The binder covers a mixed surface on a bacterial DUF488 family protein, where aromatic and proline side chains lie among charged residues from neighbouring helices and loops. It is a 124-residue nanobody with three binding loops, CDR1, CDR2 and CDR3. All the complexes here are modelled, and the binding outcomes are predicted from them rather than measured.

Target sequence: MIRLQRVYDEHGPDSRAGTRFLVDRLWPRGLKKADLHLDGWPREVGPSTELRRWFAHDVERWDEFRRRYTRELDAHHDAWEPLLEAARQGRVTLLFGARDTEHNNAVVLKDYLEARLKRPARTKPRRTVH

Starting nanobody: QVQLQESGGGLVQAGGSLRLSCTTSGFTSNFFVLSWFRQAPGEEREFVGAIRAFRGKTDYADSVKGRFTISRDNAKNTFYLQMNSLKTEDTAVYYCAKSLDDSIYSSPGGMDYWGQGTQVTVSS

Predicted complex (target, then binder):
């Protein structure tokens, strides 16, 4: 089960259960790492700087943002595959900073991972080399 | 509360071998990179090598490639640094470390958790 939690909102008991990952590329202003109780910060899973700046939280661009970010995720298998494994083992909370709780990268990533939870874990996409 | 502890350091002659261990606790997923660093007296910490917990891909500093190997024992939550063909310049305190950001594994300043260190001394 995958949950979303805005970092600036109150974190309830369900958000604190399981593993907790910040999925923004940039660190949220005004917060310390200790304040979020993170298990990880997979910043490479976040949308590219170019895509984030192009989207600029413009709801009119939401459908295209979803398509472009999905393509970035397809190219960054190593960045999200461990999140998928964590979601198979228990609860996962994806933390995000965006004010718009319905049109952000964490929403797209949740949908992306949930679609893959419905599939057998036997296909290995091309690995990203660092 | 992630905790890291190194062990296995000691005195060894040049050309010899030594295996270090990094015992881990508080890791709740395979979403991390475990890195090894070393620090000689008067020097800054330098990258030695790293292993991704998920699927075990490794990377090494040029100075240790072919001589050092990193591996993991999932059953014990332990990571190993196997050091072969040791040289006197390998003398250092060795640290294991982890960053919350798994794209950062070779920069000491980016590490969020450190072990206490274990001394390796290579005599001529």
């Amino acid at each position: 089960m995958i949950r979303l939690q805005r970092v600036y909102d109150e974190h309830g008991p369900d958000s604190r259960a399981g593993t907790r990952f910040l999925v923004d590329r940039l660190w949220p202003r005004g917060l310390k790492k200790a304040d979020l109780h993170l298990d990880g910060w997979p910043r490479e899973v976040g949308p590219s700087t170019e895509l984030r700046r192009w989207f600029a939280h413009d709801v009119e661009r939401w459908d295209e943002f979803r398509r472009r970010y999905t393509r970035e995720l397809d190219a960054h298998h190593d960045a999200w595959e461990p999140l998928l494994e964590a979601a198979r083992q228990g609860r996962v909370t994806l933390l995000f900073g965006a004010r718009d709780t319905e049109h952000n990268n964490a929403v797209v990533l949740k949908d992306y991972l949930e679609a893959r939870l419905k599939r057998p874990a036997r296909t290995k996409p091309r690995r990203t080399v660092h | 509360q992630v905790q890291l502890q190194e062990s296995g350091g000691g005195l060894v002659q040049a050309g010899g071998s030594l295996r270090l261990s990094c015992t881990t606790s508080g890791f709740t997923s395979n979403f991390f990179v475990l890195s090894w660093f070393r620090q000689a007296p008067g020097e800054e910490r330098e990258f030695v090598g790293a292993i991704r917990a998920f699927r075990g891909k490794t990377d090494y500093a040029d100075s240790v490639k072919g001589r050092f190997t990193i591996s993991r024992d999932n059953a014990k939550n332990t990571f190993y640094l196997q050091m072969n063909s040791l040289k006197t310049e390998d003398t250092a305190v060795y640290y294991c470390a982890k960053s919350l950001d798994d794209s950062i594994y070779s920069s000491p300043g980016g590490m969020d958790y450190w072990g206490q260190g274990t001394q390796v001394t290579v005599s001529s």

Numbering is sequential along each chain and follows no antibody scheme. Every substitution is in the nanobody, and each variant is compared with the reference, the best design so far.

## R55G

R55 in CDR2 forms a salt bridge with target E81. Does the R55G variant enhance binding? No, it is predicted to reduce binding, and the starting design remains the reference. The variant cannot be placed reliably on the target. Glycine removes the positive charge and loosens the backbone, and either could contribute.

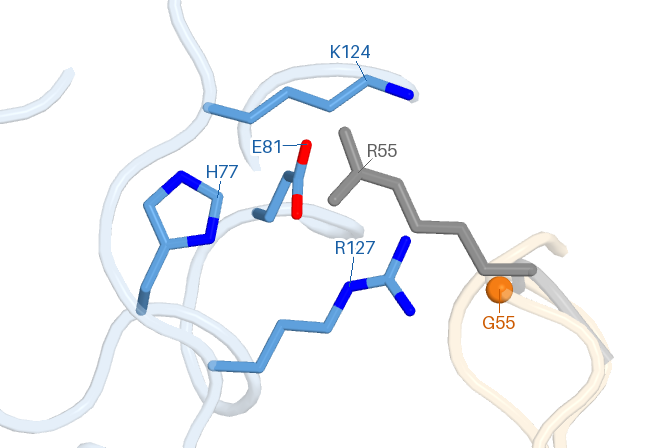
R55G is laid onto the earlier pose near target H77, E81, K124 and R127, with the old side chain gray, the new residue orange and target residues blue. In every panel, a dashed line is a polar contact in that particular model; the discussion ignores those that don't recur across predictions.

## T28K and G109P

T28 in CDR1 hydrogen-bonds to target D39, while G109 in CDR3 has no stable contact. Does T28K with G109P damage the interface? No, it likely benefits binding, and both substitutions enter the reference. K28 rests against target D39 and forms a salt bridge with it. P109 makes no lasting contact but may stiffen its loop, so the credit cannot be divided.

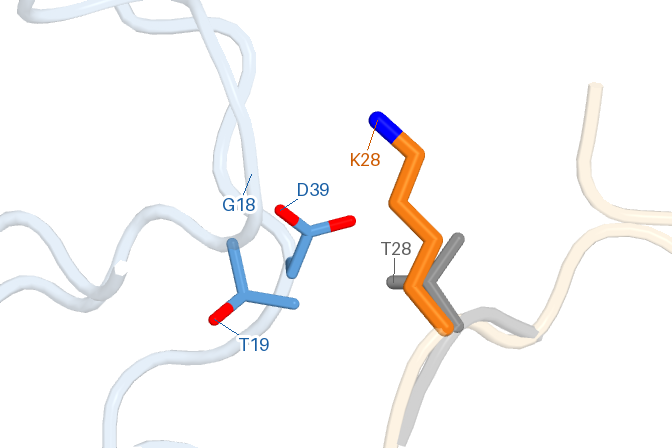
T28K is shown with target G18, T19 and D39.

## K28T and F54Y

K28 pairs with target D39, and F54 in CDR2 lies against target E81, P82 and E85. What do K28T and F54Y do to binding? They are predicted to impair it. T28 only grazes target T19 and D39. Y54 hydrogen-bonds to target E81 and still meets P82 but leaves E85, and binder S103 loses target E44. The missing salt bridge is a plausible cause, though this pair cannot establish that.

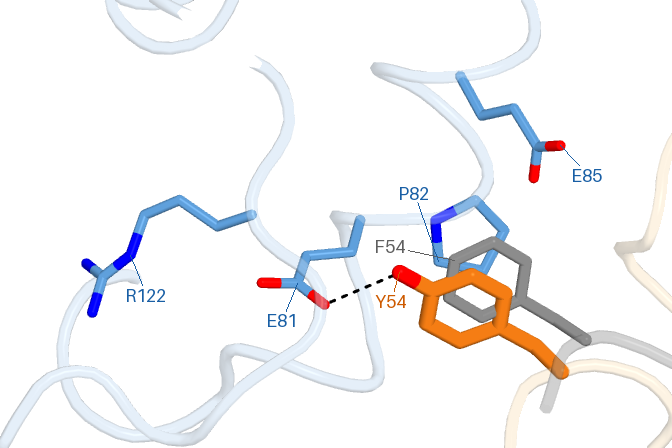
F54Y is shown with target E81, P82, E85 and R122.

## N30R

N30 in CDR1 hydrogen-bonds to target E85. Is N30R worth synthesizing for tighter binding? No, it is predicted to bind far worse, and no dependable arrangement of the complex emerges. Arginine could in principle pair with glutamate, so its size or the loss of asparagine's particular geometry may be the difficulty.

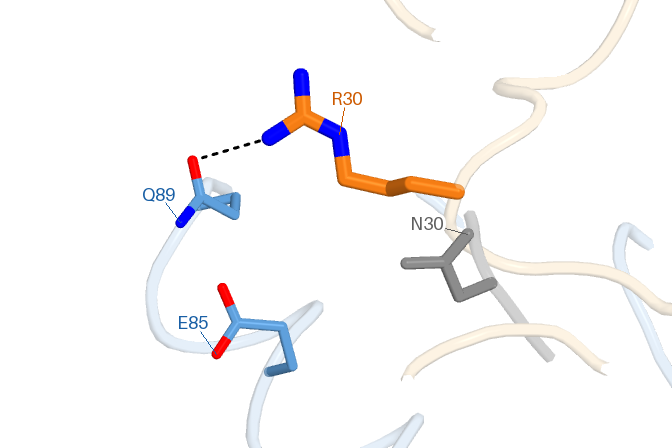
N30R is shown with target E85 and Q89.

## L100F

L100 in CDR3 nestles against target K33 and L38, and its backbone hydrogen-bonds to that of target W41. What's the verdict on L100F? Unfavourable, with weaker predicted binding. F100 touches target K33, L38, G40 and W41, but the backbone bond is gone, and binder F31 loses target L83. The larger ring probably holds the two backbones out of alignment.

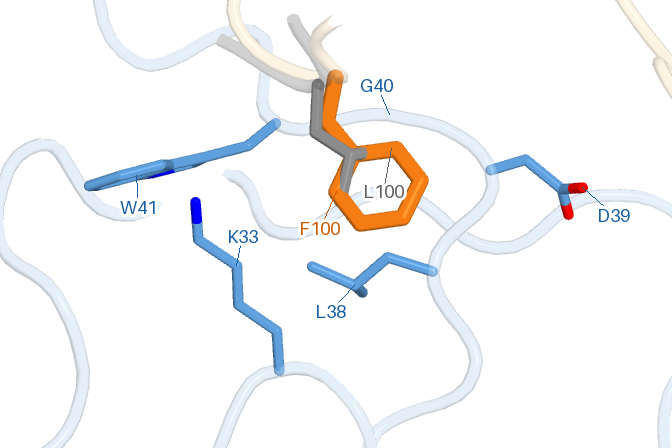
L100F is shown with target K33 and L38 through W41.

## F54Y

F54 covers target E81, P82 and E85. Does F54Y alone enhance binding? No, predicted binding is about the same, and the reference keeps phenylalanine. Y54 covers the same residues, suggesting that the ring does the work and the hydroxyl adds little. This also points to K28T as the harmful half of the earlier pair.

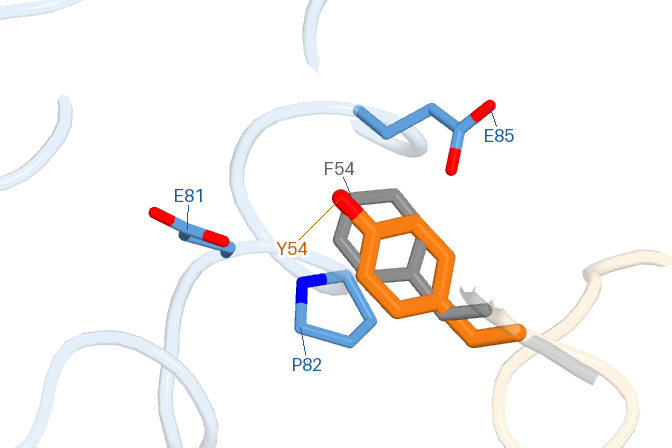
F54Y is shown with target E81, P82 and E85.

## L100Y and D102I

L100 meets target K33, L38 and the W41 backbone, while D102 in CDR3 only brushes target W41 and P42. Do L100Y and D102I damage the interface? Yes, binding is expected to suffer greatly. The modelled placement is too uncertain to give contacts. Another bulky ring at position 100 is a likely culprit, but swapping a charge for a branched hydrophobic group at 102 may also matter.

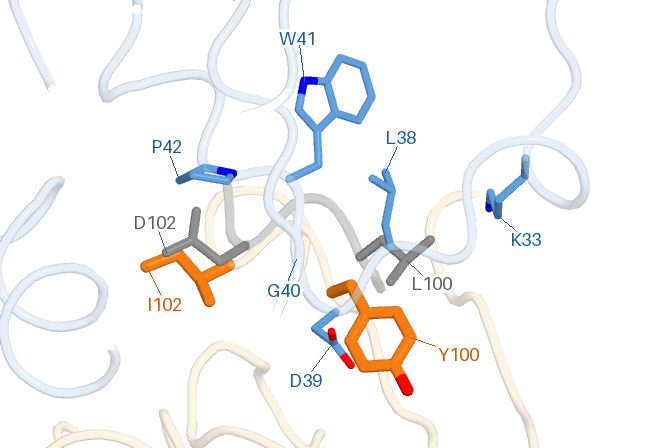
L100Y and D102I are shown with target K33 and L38 through P42.

## F31V and L34M

In CDR1, F31 sits against the nonpolar target residues F21, P42, P82 and L83, while L34 has no persistent contact. Briefly, how do F31V and L34M affect binding? They impair it in the prediction. Neither new residue holds a contact, and the nanobody shifts. Binder F32 reaches target P82 and binder L100 reaches target D39, but binder R55 loses its salt bridge to target E81. Valine is probably too short to replace the ring, although M34 may contribute.

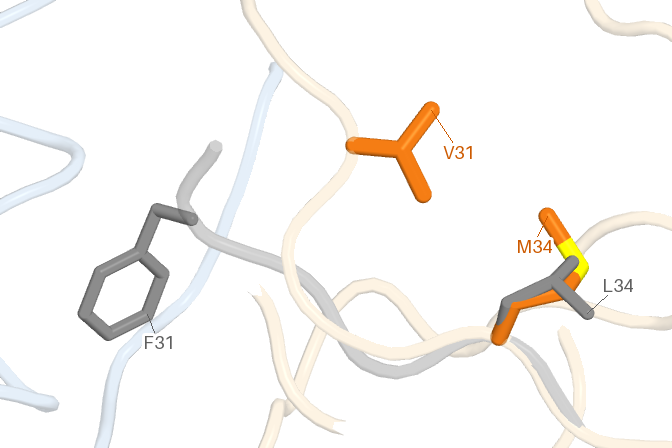
F31V and L34M are shown with the old binder laid onto the new pose and no target residue close enough to draw.

## R55V

R55 pairs its positive charge with target E81. Is R55V worth making for tighter binding? No, it is expected to bind worse. V55 only skims target D78 and R127, and binder F31 loses target L83. Since both glycine and valine fare worse here, arginine's charge and reach seem a better explanation than backbone flexibility alone.

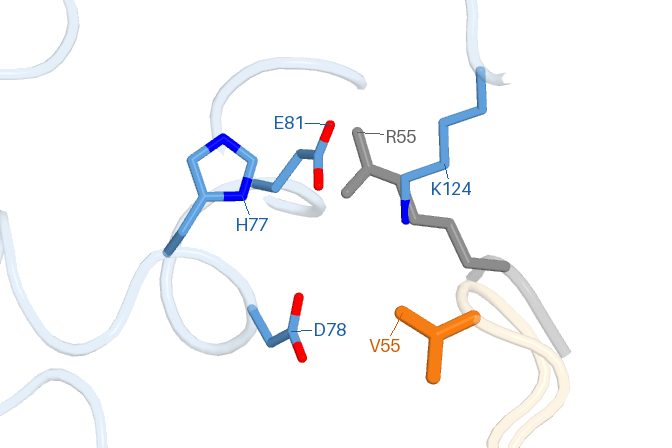
R55V is shown with target H77, D78, E81 and K124.

## S29N and L100Q

S29 in CDR1 lightly touches target T19, F21 and A86, while L100 engages target K33, L38 and W41. What's the verdict on S29N with L100Q? Strongly unfavourable, with much weaker predicted binding and no trustworthy placement. Polar glutamine may be a poor partner for the target's leucine and the carbon chain of its lysine, but its effect cannot be separated from that of S29N.

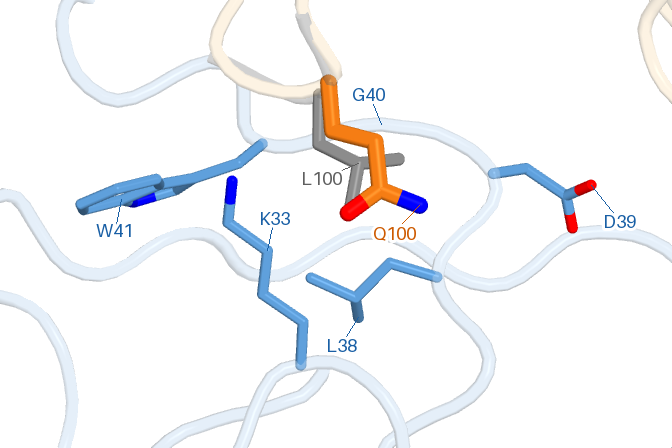
L100Q is shown with target K33 and L38 through W41.

## F54V and D101Y

F54 lies on target E81, P82 and E85, and D101 in CDR3 forms a close salt bridge with target R43. Does F54V with D101Y enhance binding? No, it sharply reduces predicted binding, and the complex has no convincing geometry. The variant gives up a broad ring in one loop and a complementary charge in another, and either loss could be costly.

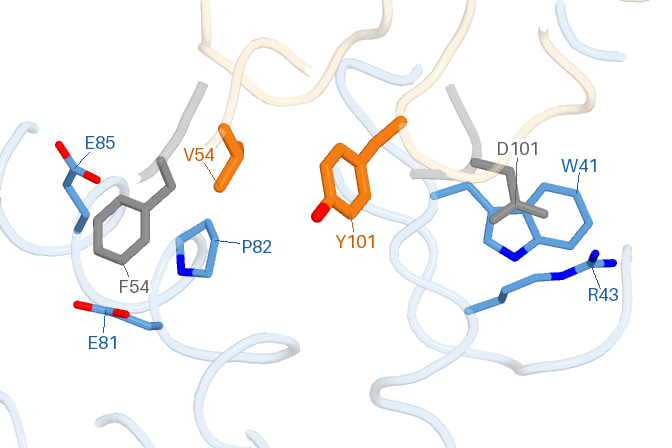
F54V and D101Y are shown with target W41, R43, E81, P82 and E85.

## K28H

K28 leans on target D39 in a salt bridge. Does K28H damage the interface? Yes, binding is predicted to suffer. H28 makes only glancing contact with target T19 and D39. Histidine is shorter than lysine and mostly uncharged at neutral pH, so this result, like the return to threonine, suggests that a long, positive side chain suits the position.

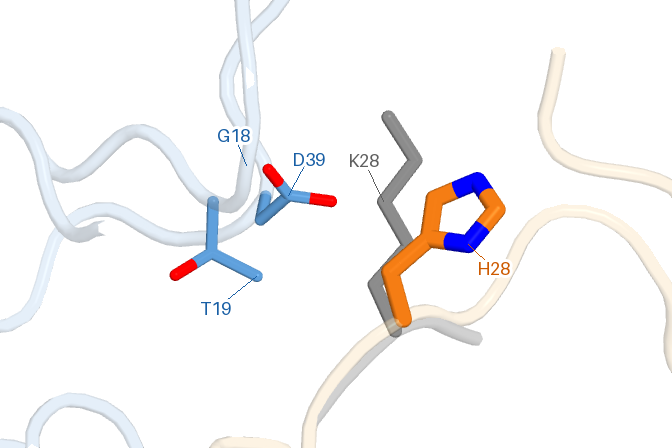
K28H is shown with target G18, T19 and D39.

## S103P

S103 in CDR3 rests against target E44. In short, what does S103P do to binding? It is computed to impair it. P103 hardly reaches target W41 and R43, and the nanobody moves. Binder S29 gains target F21 and a hydrogen bond to the target D39 backbone, and binder F31 gains target G40. However, binder F54 leaves target E81 and E85, and binder R55 loses its salt bridge. Proline may reshape CDR3 enough to disturb how CDR2 sits.

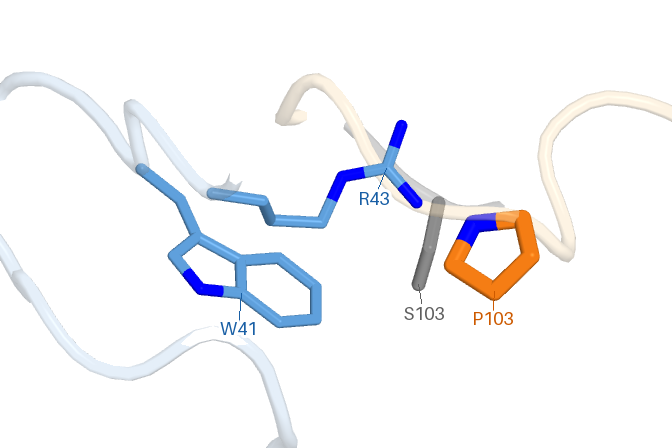
S103P is shown with target W41 and R43, with the old binder laid onto the new pose.

## N30K and D112Y

N30 hydrogen-bonds to target E85, and D112 in CDR3 forms a salt bridge with target K33. Is N30K with D112Y worth synthesizing for tighter binding? No, the prediction is weaker binding. K30 forms a salt bridge with target E85, but Y112 scarcely meets target K33. Binder S29, G110 and M111 gain contacts with target F21, K33 and W27 respectively, while binder S103 loses target E44. Losing the charge at 112 may outweigh the gains, though neither substitution is isolated.

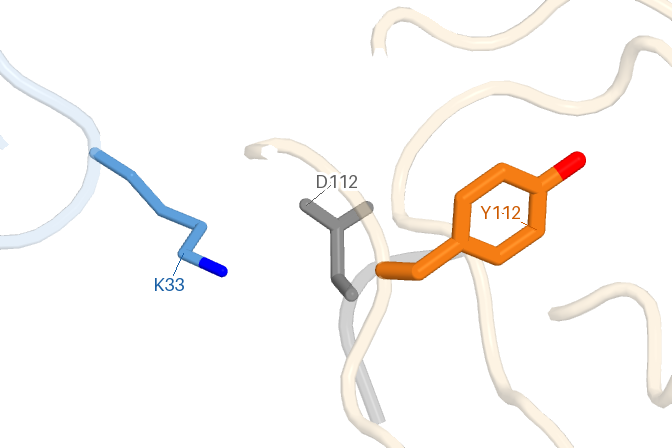
D112Y is shown with target K33.

## I104M

I104 in CDR3 has no sustained contact with the target. What's the verdict on I104M? Favourable: predicted binding improves, and M104 joins K28 and P109 in the reference. Methionine has no sustained contact either, so the contacts do not explain the gain. Its flexible, unbranched side chain might help the loop settle.

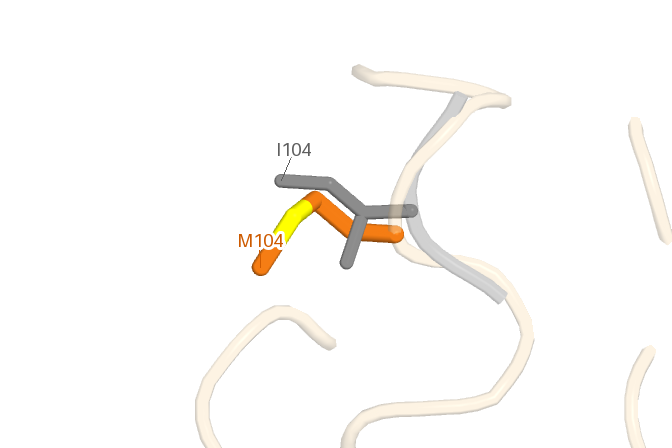
I104M is shown with no target residue close enough to draw.

## S29T and F54V

S29 brushes target T19, F21 and A86, while F54 spans target E81, P82 and E85. Does S29T with F54V enhance binding? No, it reduces predicted binding. T29 settles against target T19 and binder K28 hydrogen-bonds to the target G18 backbone, but V54 retains only target P82. Binder F31 also loses target L83, and binder L100 loses target K33. Valine's smaller footprint is a likely cause, although S29T may share responsibility.

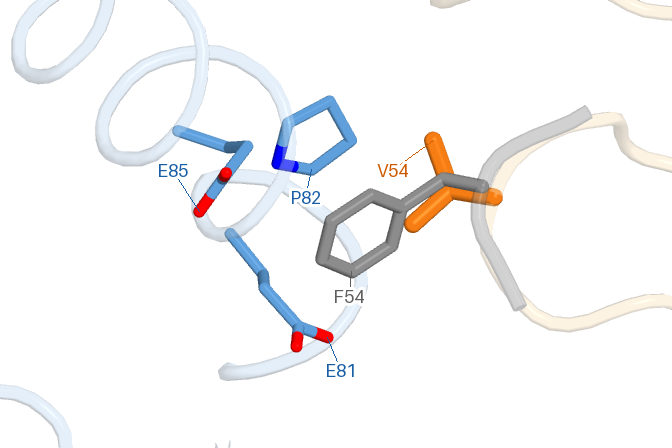
F54V is shown with target E81, P82 and E85.

## S29I and D102E

S29 has only faint contact with target T19, F21 and A86, as does D102 with target W41. Do S29I and D102E damage the interface? No, they are predicted to benefit binding, and both enter the reference. I29 holds no regular contact, and E102 just grazes target W41 and P42. The nanobody shifts, moving its F31 from target F21, P42 and P82 onto target E85, A86 and Q89. The benefit may come from this reseating, and neither substitution can be credited alone.

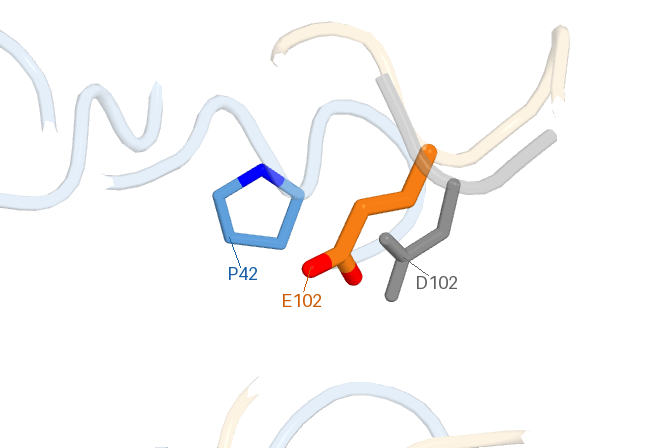
D102E is shown with target P42.

## What this target wants

The best design carries T28K, S29I, D102E, I104M and G109P. It is predicted to bind far better than the starting nanobody, and its interface is modelled with confidence.

Final nanobody: QVQLQESGGGLVQAGGSLRLSCTTSGFKINFFVLSWFRQAPGEEREFVGAIRAFRGKTDYADSVKGRFTISRDNAKNTFYLQMNSLKTEDTAVYYCAKSLDESMYSSPPGMDYWGQGTQVTVSS

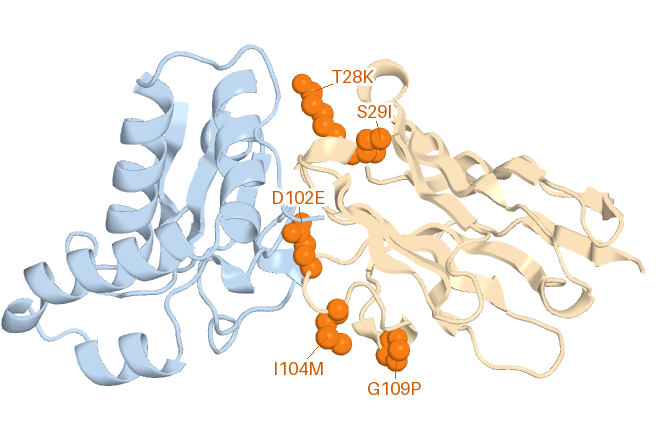
The whole final complex is shown with the target pale blue, the binder pale orange and the side chains that differ from the start as orange spheres.

The predictions favour a binder that matches the target's charges. Binder R55 pairs with target E81 and also reaches target R126, binder D101 pairs with target R43, and binder D112 pairs with target K33. Every variant that removes one of these charges fares worse, though only position 55 is tested alone. Lysine is preferred at binder position 28, where it pairs with target D39 in the earlier references but hydrogen-bonds to target Q89 in the final complex.

Between these charges, the predictions favour nonpolar side chains of suitable size. Binder position 54 suits an aromatic ring, phenylalanine or tyrosine, across the target helix at E81, P82 and E85. In the final complex, binder F31 lies farther along that helix, while binder F32 covers target F21, D39 and G40. Binder position 100 suits leucine, which fits against target K33, L38 and D39 while allowing the backbone bond to target W41.

The models disfavour phenylalanine at binder position 100, arginine at 30 and proline at 103. Valine at 31 or 54 and tyrosine or glutamine at 100 also look risky, although that evidence comes from paired substitutions. Apart from K28, the retained substitutions have little or no direct contact with the target. The predictions therefore favour keeping the central rings, leucine and salt bridges intact while varying the loop positions around them.